# Walking through a nanobody interface on a NifU-type domain

Start with an arginine. It sits on an exposed strand of the target, next to a helix rich in glutamates, so this surface offers a binder positive and negative charge side by side, with greasy patches between. The target is the NIF system FeS cluster assembly NifU C-terminal domain-containing protein from Eubacteriales; NifU proteins help assemble iron-sulfur clusters. The binder is a nanobody, numbered here straight along its chain.

All structures and binding outcomes below are computational estimates, and none has been measured.

Target sequence: MTEELRKIEAVLDEKVRPALRAHGGEIEIDRLEDGVLYVKLLGQCAGCPSADLTNETIVEAELVKALPELVRRAAVVQTVSDELWEQAKKLLREHHL
Starting nanobody sequence: QVQLVESGGGVVQPGRSLRLSCAASGSFDYIKSMGWYRQAPGKQRELVASIYTYSGYTNYADSVKGRFTISRDNSKNTMYLQMNSLKPEDTAVYYCYADAEIRSSPTSFTFEDYWGQGTQVTVSS

Predicted starting complex, target first:
């Protein structure tokens, strides 16, 4: 684990995970690229759009506050399969365009 | 694309108030957050306040907490910064910004930053 990821994990443990775990949720780092922290939300309400948006906001705000030199954005990676995502895009193009 | 137009800057005496406005044109669907940065002469640009579109979560620089309030009118594509109890150290050019997140797949994202041209705020005796 890199020193940068270790610092990010510490902030998640202190500022983010307590609230998530109180509601049966968990968070996992997917990757850090170009100042963007990609995360997966796990457990109860994983993949719920409203919960994902709210948690994304909290993760971003806490990480940018604590580690502004490392993190400028956060994004929640979706748990739906690539196949399902591609199928939804095709249906939108054919029936709405 | 989003275009941002600031208004409300000016020259005021210490202790007075100003309200900045930022009108956005274009699609709001991709805007994740909006906010204000400021840059005083000889200093780095700093975040003043931000507000998240979906959650309403707000964030403030320590130097403005309790004096400044960011808000957004959901019926208009307009964001406001109410600046109370202004001090000479608040003198700066204030920039509106918007941060967009465009998701093209479950794992693929495009991020865009939009900036206004800036409005001068001067607090002097």
């Amino acid at each position: 684990m890199t020193e940068e990821l270790r610092k990010i994990e510490a902030v998640l443990d202190e500022k983010v995970r307590p609230a998530l775990r109180a509601h049966g949720g968990e968070i996992e780092i997917d990757r850090l690229e170009d100042g963007v922290l990609y995360v997966k939300l796990l457990g109860q309400c994983a993949g719920c759009p409203s919960a994902d948006l709210t948690n994304e906001t909290i993760v971003e705000a806490e990480l940018v506050k604590a580690l502004p030199e490392l993190v400028r954005r956060a994004a929640v990676v979706q748990t739906v399969s690539d196949e399902l995502w591609e199928q939804a895009k095709k249906l939108l193009r054919e029936h709405h365009l | 694309q989003v275009q941002l137009v600031e208004s409300g800057g000016g020259v005021v005496q210490p202790g007075r108030s100003l309200r900045l406005s930022c009108a956005a044109s274009g699609s709001f669907d991709y805007i994740k957050s909006m906010g204000w940065y400021r840059q005083a002469p000889g200093k780095q640009r700093e975040l003043v306040a931000s507000i998240y579109t979906y959650s309403g979560y707000t964030n403030y620089a320590d130097s403005v907490k309790g004096r400044f309030t960011i808000s957004r009118d959901n019926s208009k594509n307009t964001m406001y910064l109410q600046m109370n109890s202004l001090k000479p150290e608040d003198t700066a050019v204030y920039y509106c910004y918007a941060d967009a997140e465009i998701r093209s797949s479950p794992t693929s994202f495009t991020f865009e930053d939009y900036w206004g041209q800036g409005t001068q705020v001067t607090v002097s005796s």

The arginine is the target's Arg73. In the starting model, three binder residues from CDR3 meet it: Asp99 and Asp113 through salt bridges, and Phe111 by packing. Phe109 lies against the target's Tyr38 and Ala75. On the glutamate-rich helix, Lys32 of CDR1 forms salt bridges with Glu56 and Glu60, while Tyr52 and Tyr57 of CDR2 pack around Thr57, Glu60 and Ala61. Each candidate below edits the running best, which at first is this starting design.

1. The first candidate carries E101N and S105W, both in CDR3. Predicted binding is reduced, so the starting design stays the running best. Glu101 sits close to the target's Glu56, a like-charge pairing that asparagine should relieve, while Ser105 has no steady contact. The model does not place the edited loop reliably, so the new contacts are unknown. A bulky tryptophan may be hard to fit at 105, but the pair was not separated.

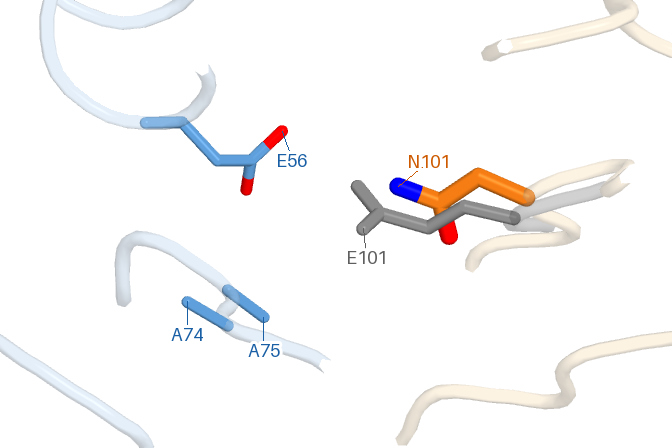
E101N, with the old side chain in gray, the new one in orange, and the target's Glu56, Ala74 and Ala75 in blue. Throughout, dashed lines are the polar contacts of just the one model drawn; the discussion ignores those that don't recur across predictions.

2. Three CDR3 edits come together here: D99E, F109T and F111I. The candidate scores below the running best, which is kept. Asp99 pairs with the target's Arg73, Phe109 packs on Tyr38 and Ala75, and Phe111 packs on Val36 and Arg73. D99E keeps the charge on a longer side chain, whereas the other two edits remove aromatic rings. Losing both rings at once probably thins the packing, though no trustworthy placement exists to confirm it.

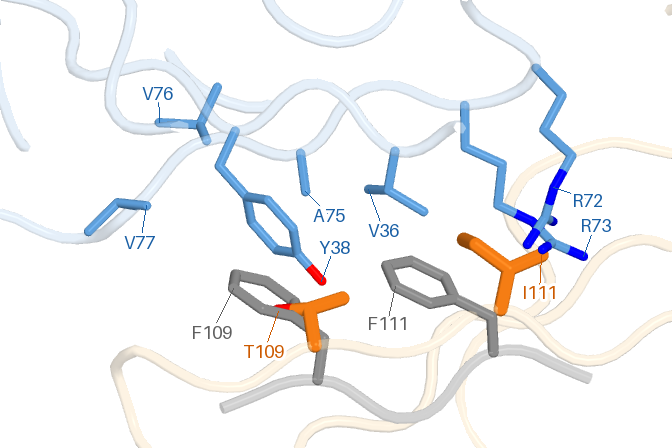
F111I and F109T, laid onto the earlier pose, beside the target's Val36, Tyr38, Arg73 and Ala75.

3. Next come Y57W in CDR2 and D99L in CDR3. Predicted binding is again reduced, and the running best does not change. Tyr57 rests on the target's Thr57 and Ala61, and tryptophan would put a larger ring there. Leucine at 99 cannot form the salt bridge that Asp99 makes with Arg73, a likely cost. Which edit matters more is open, because the model gives no dependable position for either.

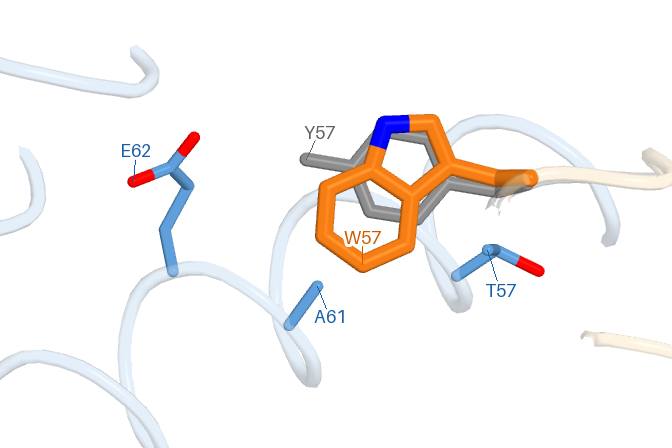
Y57W, laid onto the earlier pose, near the target's Thr57, Ala61 and Glu62.

4. This candidate pairs K32F in CDR1 with Y57M in CDR2, and it scores below the running best, so neither edit is carried forward. Lys32 does several jobs at once: salt bridges to the target's Glu56 and Glu60, and a hydrogen bond from its side chain to the backbone of Ala74. Phenylalanine has no charge to offer those glutamates, which plausibly hurts. Y57M also trades a ring for a flexible chain, and the predicted pose is too uncertain to divide the blame.

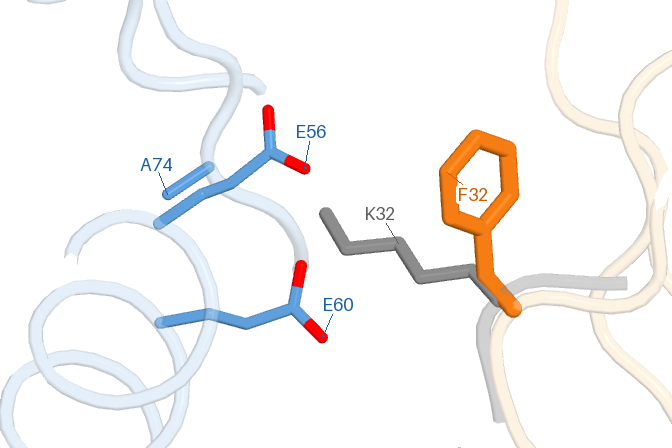
K32F, laid onto the earlier pose, facing the target's Glu56, Glu60 and Ala74.

5. With D99L and F111L, both in CDR3, predicted binding is reduced and the starting design remains the running best. The two edits fall on residues that share a neighbor, the target's Arg73: Asp99 meets it with charge, Phe111 by packing. Leucine keeps position 111 greasy but not aromatic, and leaves position 99 without its charge. The lost charge is a reasonable suspect, but no confident model of the new contacts is available.

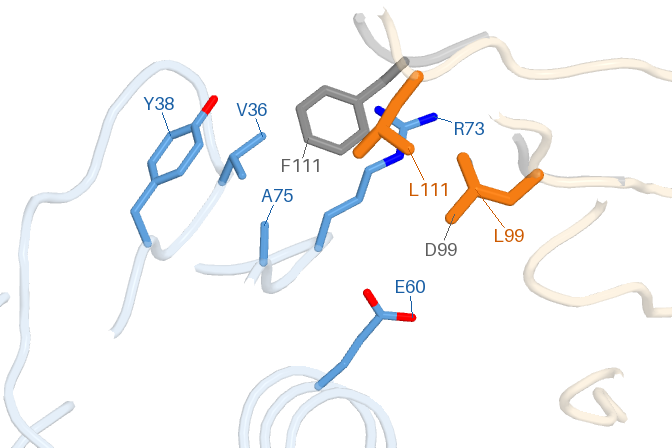
F111L and D99L, laid onto the earlier pose, with the target's Val36, Tyr38, Glu60, Arg73 and Ala75.

6. A100Y and S104N, again in CDR3, give a candidate that scores above the running best and replaces it. Neither Ala100 nor Ser104 held a steady contact before. Afterwards Tyr100 only grazes the target's Arg73, and Asn104 comes just within reach of Asp82. Contacts this light do not explain the predicted gain, and the two edits cannot be told apart.

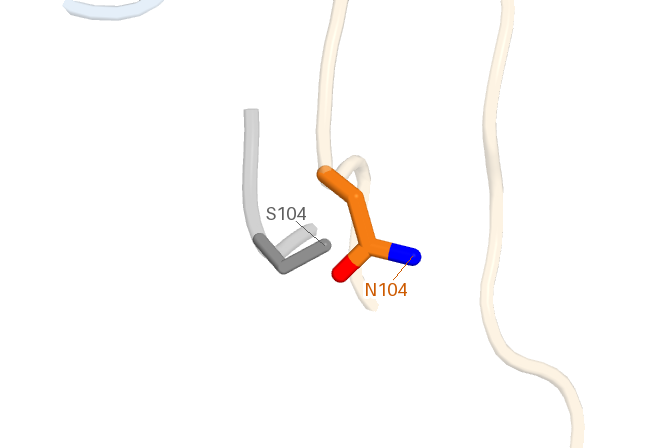
S104N, with the old binder laid onto the new pose and no target residue close enough to be drawn.

7. Three CDR2 edits follow: Y54H, S55M and N59V. Predicted binding is greatly improved, and all three join the running best. Tyr54 had been packing on the target's Lys89 and Leu92; His54 instead packs on Leu53 and Thr54 and hydrogen-bonds to Thr54. Ser55 gives up a backbone hydrogen bond to His96, and Met55 packs on Thr54. Asn59 had bonded to the backbone of Ala61, while Val59 packs on Ala61 and Lys65. Fuller packing along this helix is a likely reason, but the credit belongs to the set.

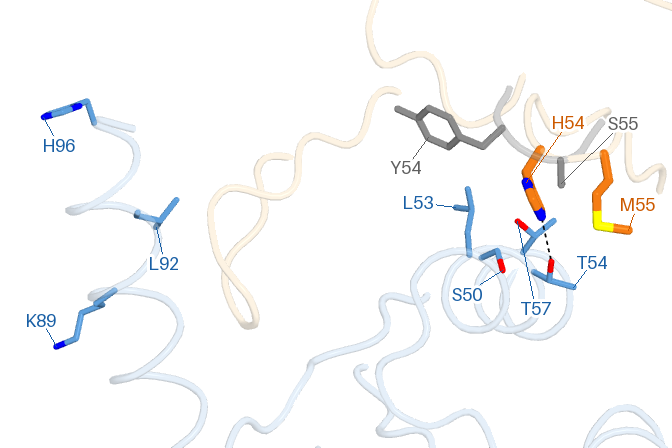
Y54H and S55M, among the target's Leu53, Thr54, Thr57, Lys89, Leu92 and His96.

8. Here the edits are D29T in CDR1, with E101N and I102L in CDR3. Predicted binding is essentially unchanged, and the running best stands. Neither position 29 nor 102 touches the target steadily, before or after. Glu101 sits near the target's Glu56 and Glu60; Asn101 brushes Glu56 alone. Easing that repulsion might have helped, but Lys32 stops packing on Glu60 and Tyr100 loses a backbone hydrogen bond to Arg73, while Thr107 gains one to Asp82. These changes may offset one another.

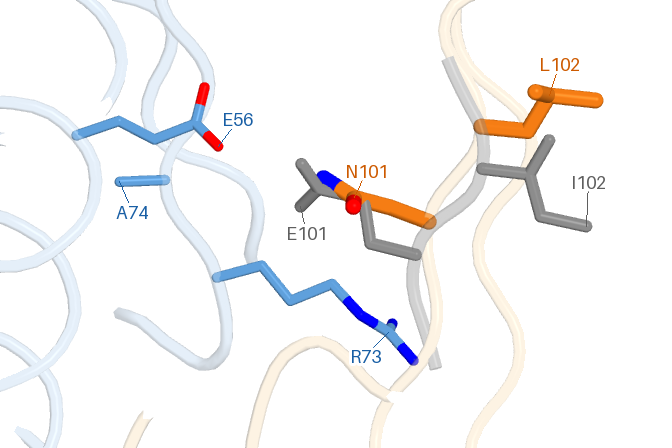
E101N and I102L, near the target's Glu56, Arg73 and Ala74.

9. Y30P in CDR1 is combined with E101N in CDR3. The candidate scores level with the running best, which is retained. Tyr30 has no steady contact with the target, nor does the proline that replaces it. At 101, the negative charge near Glu56 and Glu60 gives way to a neutral side chain lightly touching Glu56, and the backbone hydrogen bond from Tyr100 to Arg73 disappears. One plausible reading is that the relief and the loss roughly cancel.

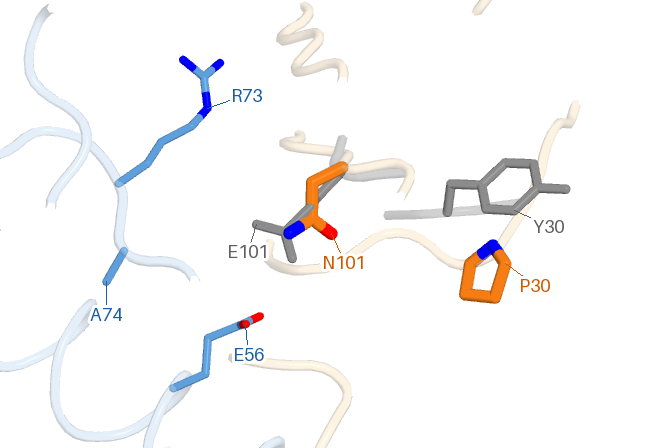
E101N and Y30P, with the target's Glu56, Arg73 and Ala74.

10. E101N appears once more, now beside D113S, both in CDR3. Predicted binding does not move appreciably, so the running best is kept. Asp113 forms a salt bridge with the target's Arg73; Ser113, uncharged and smaller, hydrogen-bonds to it instead. Asn101 lightly touches Glu56 and Arg73. Keeping a polar partner for the arginine may be enough at 113, though a small effect from one edit could be hiding one from the other.

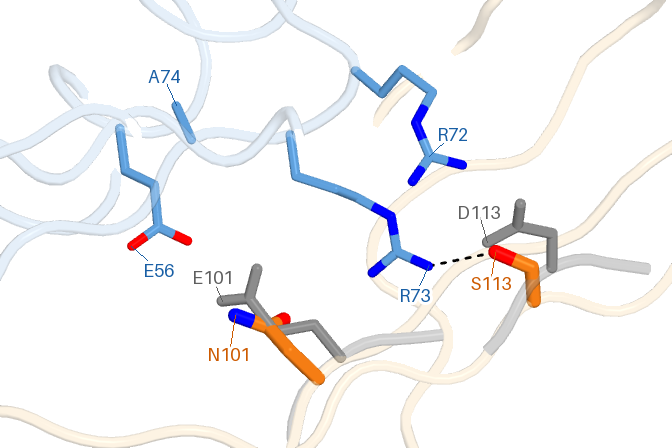
E101N and D113S, around the target's Glu56, Arg72, Arg73 and Ala74.

11. K32R in CDR1, H54V in CDR2 and D99I in CDR3 make up this candidate. It scores far below the running best and is set aside. Arg32 keeps every contact of Lys32, including both salt bridges, so the contacts give no reason to blame it. Val54 loses the hydrogen bond to the target's Thr54 and packs on Thr57 and Leu92. Ile99 still packs on Arg73 but has no charge to pair with it. That missing charge probably contributes, yet Arg103 also loses its bond to the backbone of Val76, and the three edits remain entangled.

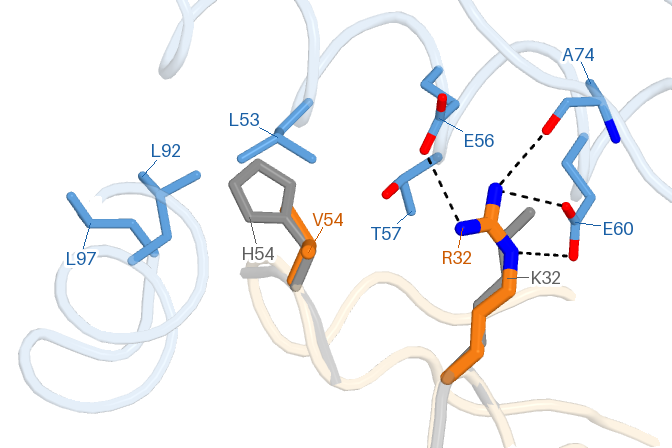
K32R and H54V, with the old binder laid onto the new pose, near the target's Leu53, Glu56, Thr57, Glu60, Ala74 and Leu92.

12. D29T in CDR1 and D113S in CDR3 arrive together. Predicted binding is improved, and the pair enters the running best. Residue 29 has no steady target contact in either form. At 113, a salt bridge to the target's Arg73 becomes a hydrogen bond, which on its face looks like a weaker tie. The contacts therefore do not account for the gain, and nothing here shows which edit supplies it.

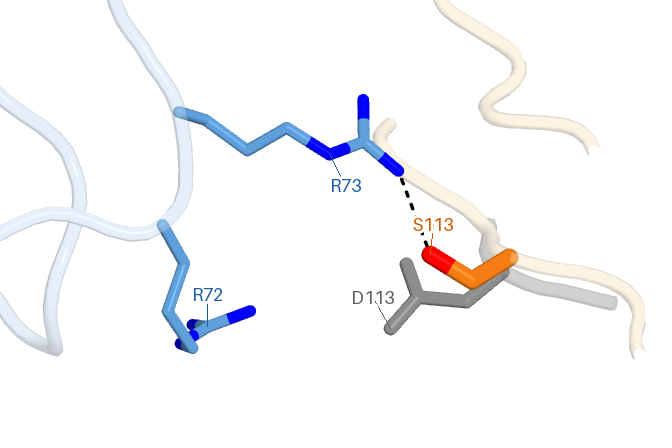
D113S, beside the target's Arg72 and Arg73.

13. Y52F in CDR2 and F109L in CDR3 leave predicted binding about where it was, and the running best is unchanged. Phe52 still packs on the target's Thr57, Glu60 and Ala61, but gives up the hydrogen bond that Tyr52 makes to Glu60. Leu109 keeps Ala75 and loses Tyr38. Arg103 gains a salt bridge with Glu56, which may compensate. The ring at 52 seems to hold its place without the hydroxyl.

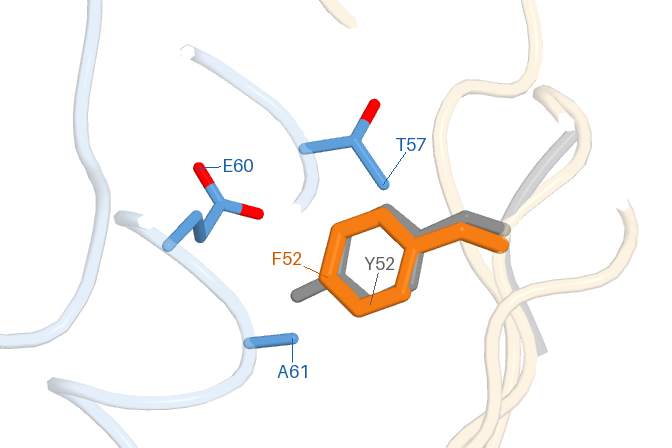
Y52F, against the target's Thr57, Glu60 and Ala61.

14. Two CDR3 edits, Y100T and F111L, produce a candidate that scores about the same as the running best and does not replace it. The hydrogen bond from residue 100 to the target's Arg73 comes from the binder's backbone, and it survives the edit. Leu111 still packs on Val36 and Arg73, though no longer on Ala75. Leucine is presumably greasy enough to keep most of this patch covered. Thr107 also picks up a hydrogen bond to Asp82.

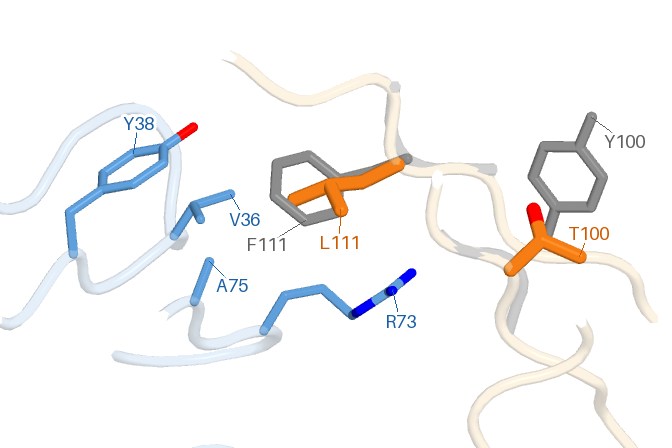
F111L and Y100T, with the target's Val36, Tyr38, Arg73 and Ala75.

15. R103I and P106L change the far part of CDR3. Predicted binding is reduced, and the running best remains. Arg103 had used its side chain to bond to the backbone of the target's Val76; Ile103, with no polar group to do so, merely grazes Lys90. Pro106 had packed on Gln78 and shared a backbone hydrogen bond with it, but Leu106 only skims Glu83. The whole pose shifts: Lys32 loses its packing on Glu56 and Glu60 and its salt bridge with Glu56, while Glu101 now pairs with Arg93. The two edits likely loosen one anchor between them.

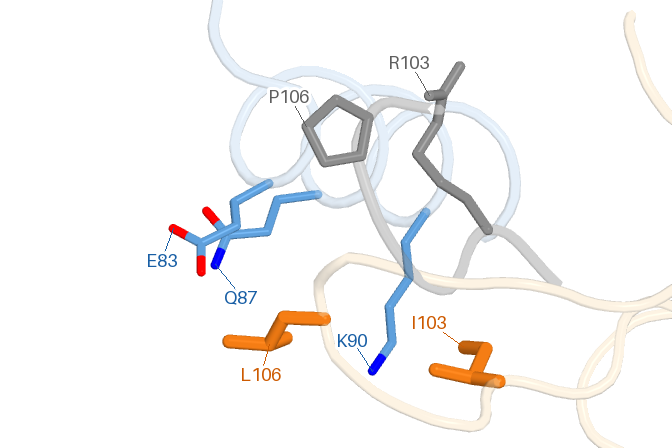
P106L and R103I, with the old binder laid onto the new pose, near the target's Glu83, Gln87 and Lys90.

16. Y52N in CDR2 joins S105L in CDR3. This candidate falls far below the running best, which is kept. Tyr52 packs on the target's Thr57, Glu60 and Ala61 and hydrogen-bonds to Glu60. Asparagine is polar but has no ring, so much of that packing is probably lost. Ser105 has no steady contact to lose, though leucine there might still disturb the loop. The model finds no dependable arrangement that would settle the matter.

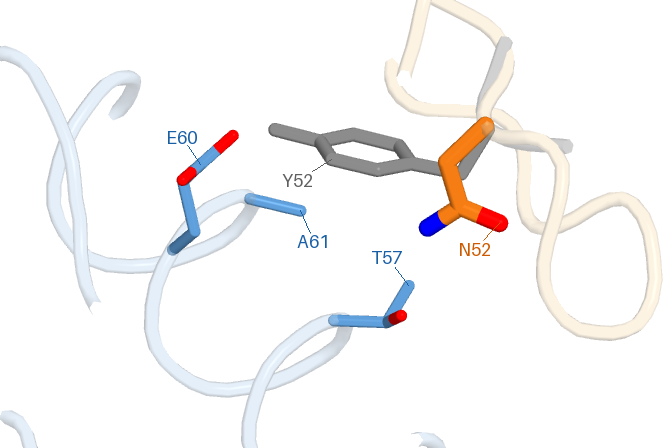
Y52N, laid onto the earlier pose, at the target's Thr57, Glu60 and Ala61.

17. S33P in CDR1 comes with Y100M and S113K in CDR3. Predicted binding is strongly reduced, and none of the three is adopted. Lysine at 113 puts a positive charge where Ser113 had bonded to the target's positive Arg73, and it holds no steady contact; repulsion is a likely reason. Met100 barely reaches Arg73 and lacks the earlier backbone hydrogen bond. Pro33 touches Glu60 and Arg73 only lightly, while neighboring Lys32 loses its salt bridge with Glu60. The share of each edit is unknown.

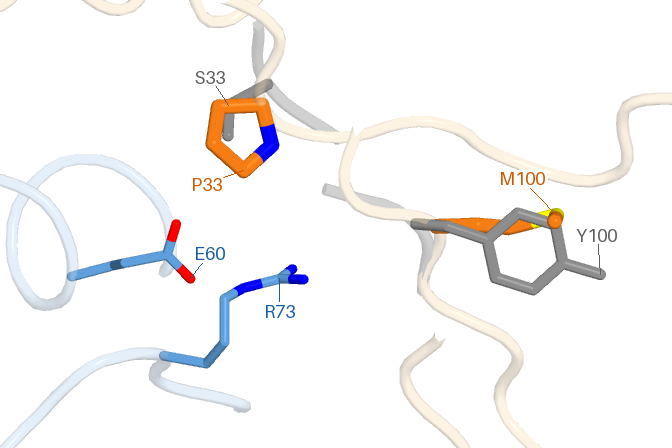
S33P and Y100M, close to the target's Glu60 and Arg73.

18. D99N and E101L, both in CDR3, yield a candidate that scores far below the running best, so the earlier residues stay. Asparagine is close to aspartate in size but carries no charge, and so cannot keep the salt bridge to the target's Arg73. Leucine at 101 removes a negative charge near Glu56 and Glu60, but puts a greasy side chain beside those acids. Either change could hurt, and the loop is not placed with confidence.

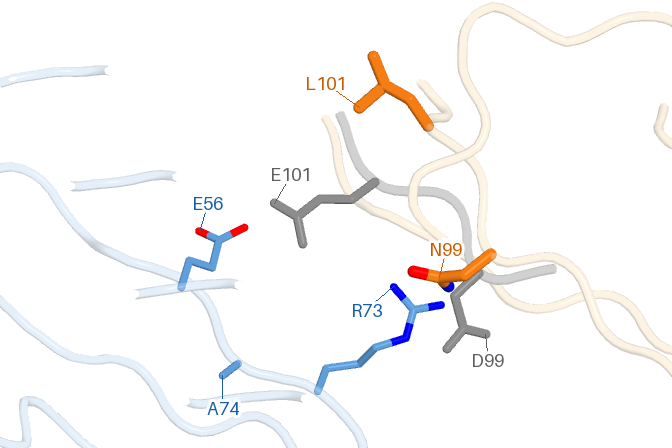
E101L and D99N, laid onto the earlier pose, by the target's Glu56, Arg73 and Ala74.

19. Y52N returns, this time with F109V in CDR3. Predicted binding is greatly reduced, and the running best holds. Asparagine again takes away the ring that packs on the target's Thr57, Glu60 and Ala61. Valine at 109 is smaller than the phenylalanine that covers Tyr38 and Ala75. Lost packing on both sides of the site is the simplest inference, although no reliable pose shows what replaces it.

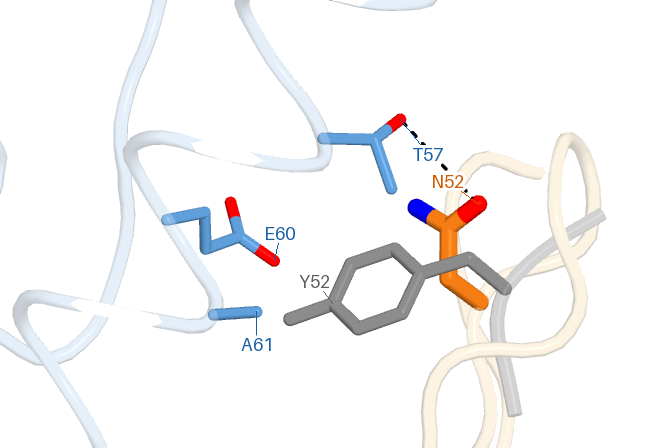
Y52N, beside the target's Thr57, Glu60 and Ala61.

The overall best is thus the candidate from paragraph 12, predicted to bind far better than the starting design. It carries A100Y, S104N, Y54H, S55M, N59V, D29T and D113S.

Final nanobody sequence: QVQLVESGGGVVQPGRSLRLSCAASGSFTYIKSMGWYRQAPGKQRELVASIYTHMGYTVYADSVKGRFTISRDNSKNTMYLQMNSLKPEDTAVYYCYADYEIRNSPTSFTFESYWGQGTQVTVSS

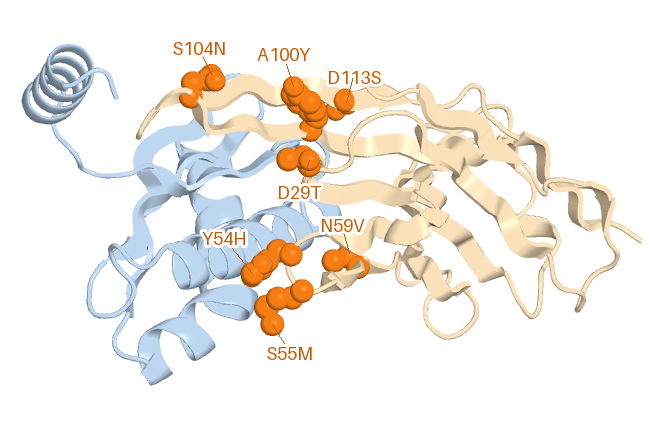
The whole final complex, with the target in pale blue, the binder in pale orange, and the side chains that differ from the start as orange spheres.

What does this target want from a binder? The predictions favor answering its charges while covering the greasy surface between them. For Arg73, they favor a negative side chain at binder position 99: every candidate that replaced Asp99 scored lower, even the one with glutamate, though other edits were always present. Position 113 can meet the same arginine with a polar serine, while lysine appears only in a strongly reduced candidate.

Against Glu56 and Glu60, a positive residue at 32 is the natural match. Phenylalanine there accompanied a loss; arginine kept the contacts, but its candidate failed alongside two other edits. Glu101 looks like a poor match for these acids, yet asparagine brought no predicted gain in any combination tried.

Along the helix, position 52 favors an aromatic ring. Phenylalanine was tolerated, whereas both candidates with asparagine fell far below. Tyr57 is worth keeping, with the caution that its replacements were never tested alone. Histidine at 54, methionine at 55 and valine at 59 are favored as a group.

On the strands, positions 109 and 111 want greasy side chains. Leucine was tolerated at each in separate candidates, while smaller or more polar choices at 109 came only with losses. Arg103 and Pro106 appear to anchor the loop near Val76 and Gln78, and are best left alone together.

Things to avoid, then, are stripping the charge from 99, removing the ring at 52, and placing positive charge against Arg73. Bulky residues at 105 are also doubtful, since both candidates carrying one scored lower. The gains that came with positions 29, 100 and 104 remain unexplained by contacts, and are better treated as leads to test than as rules.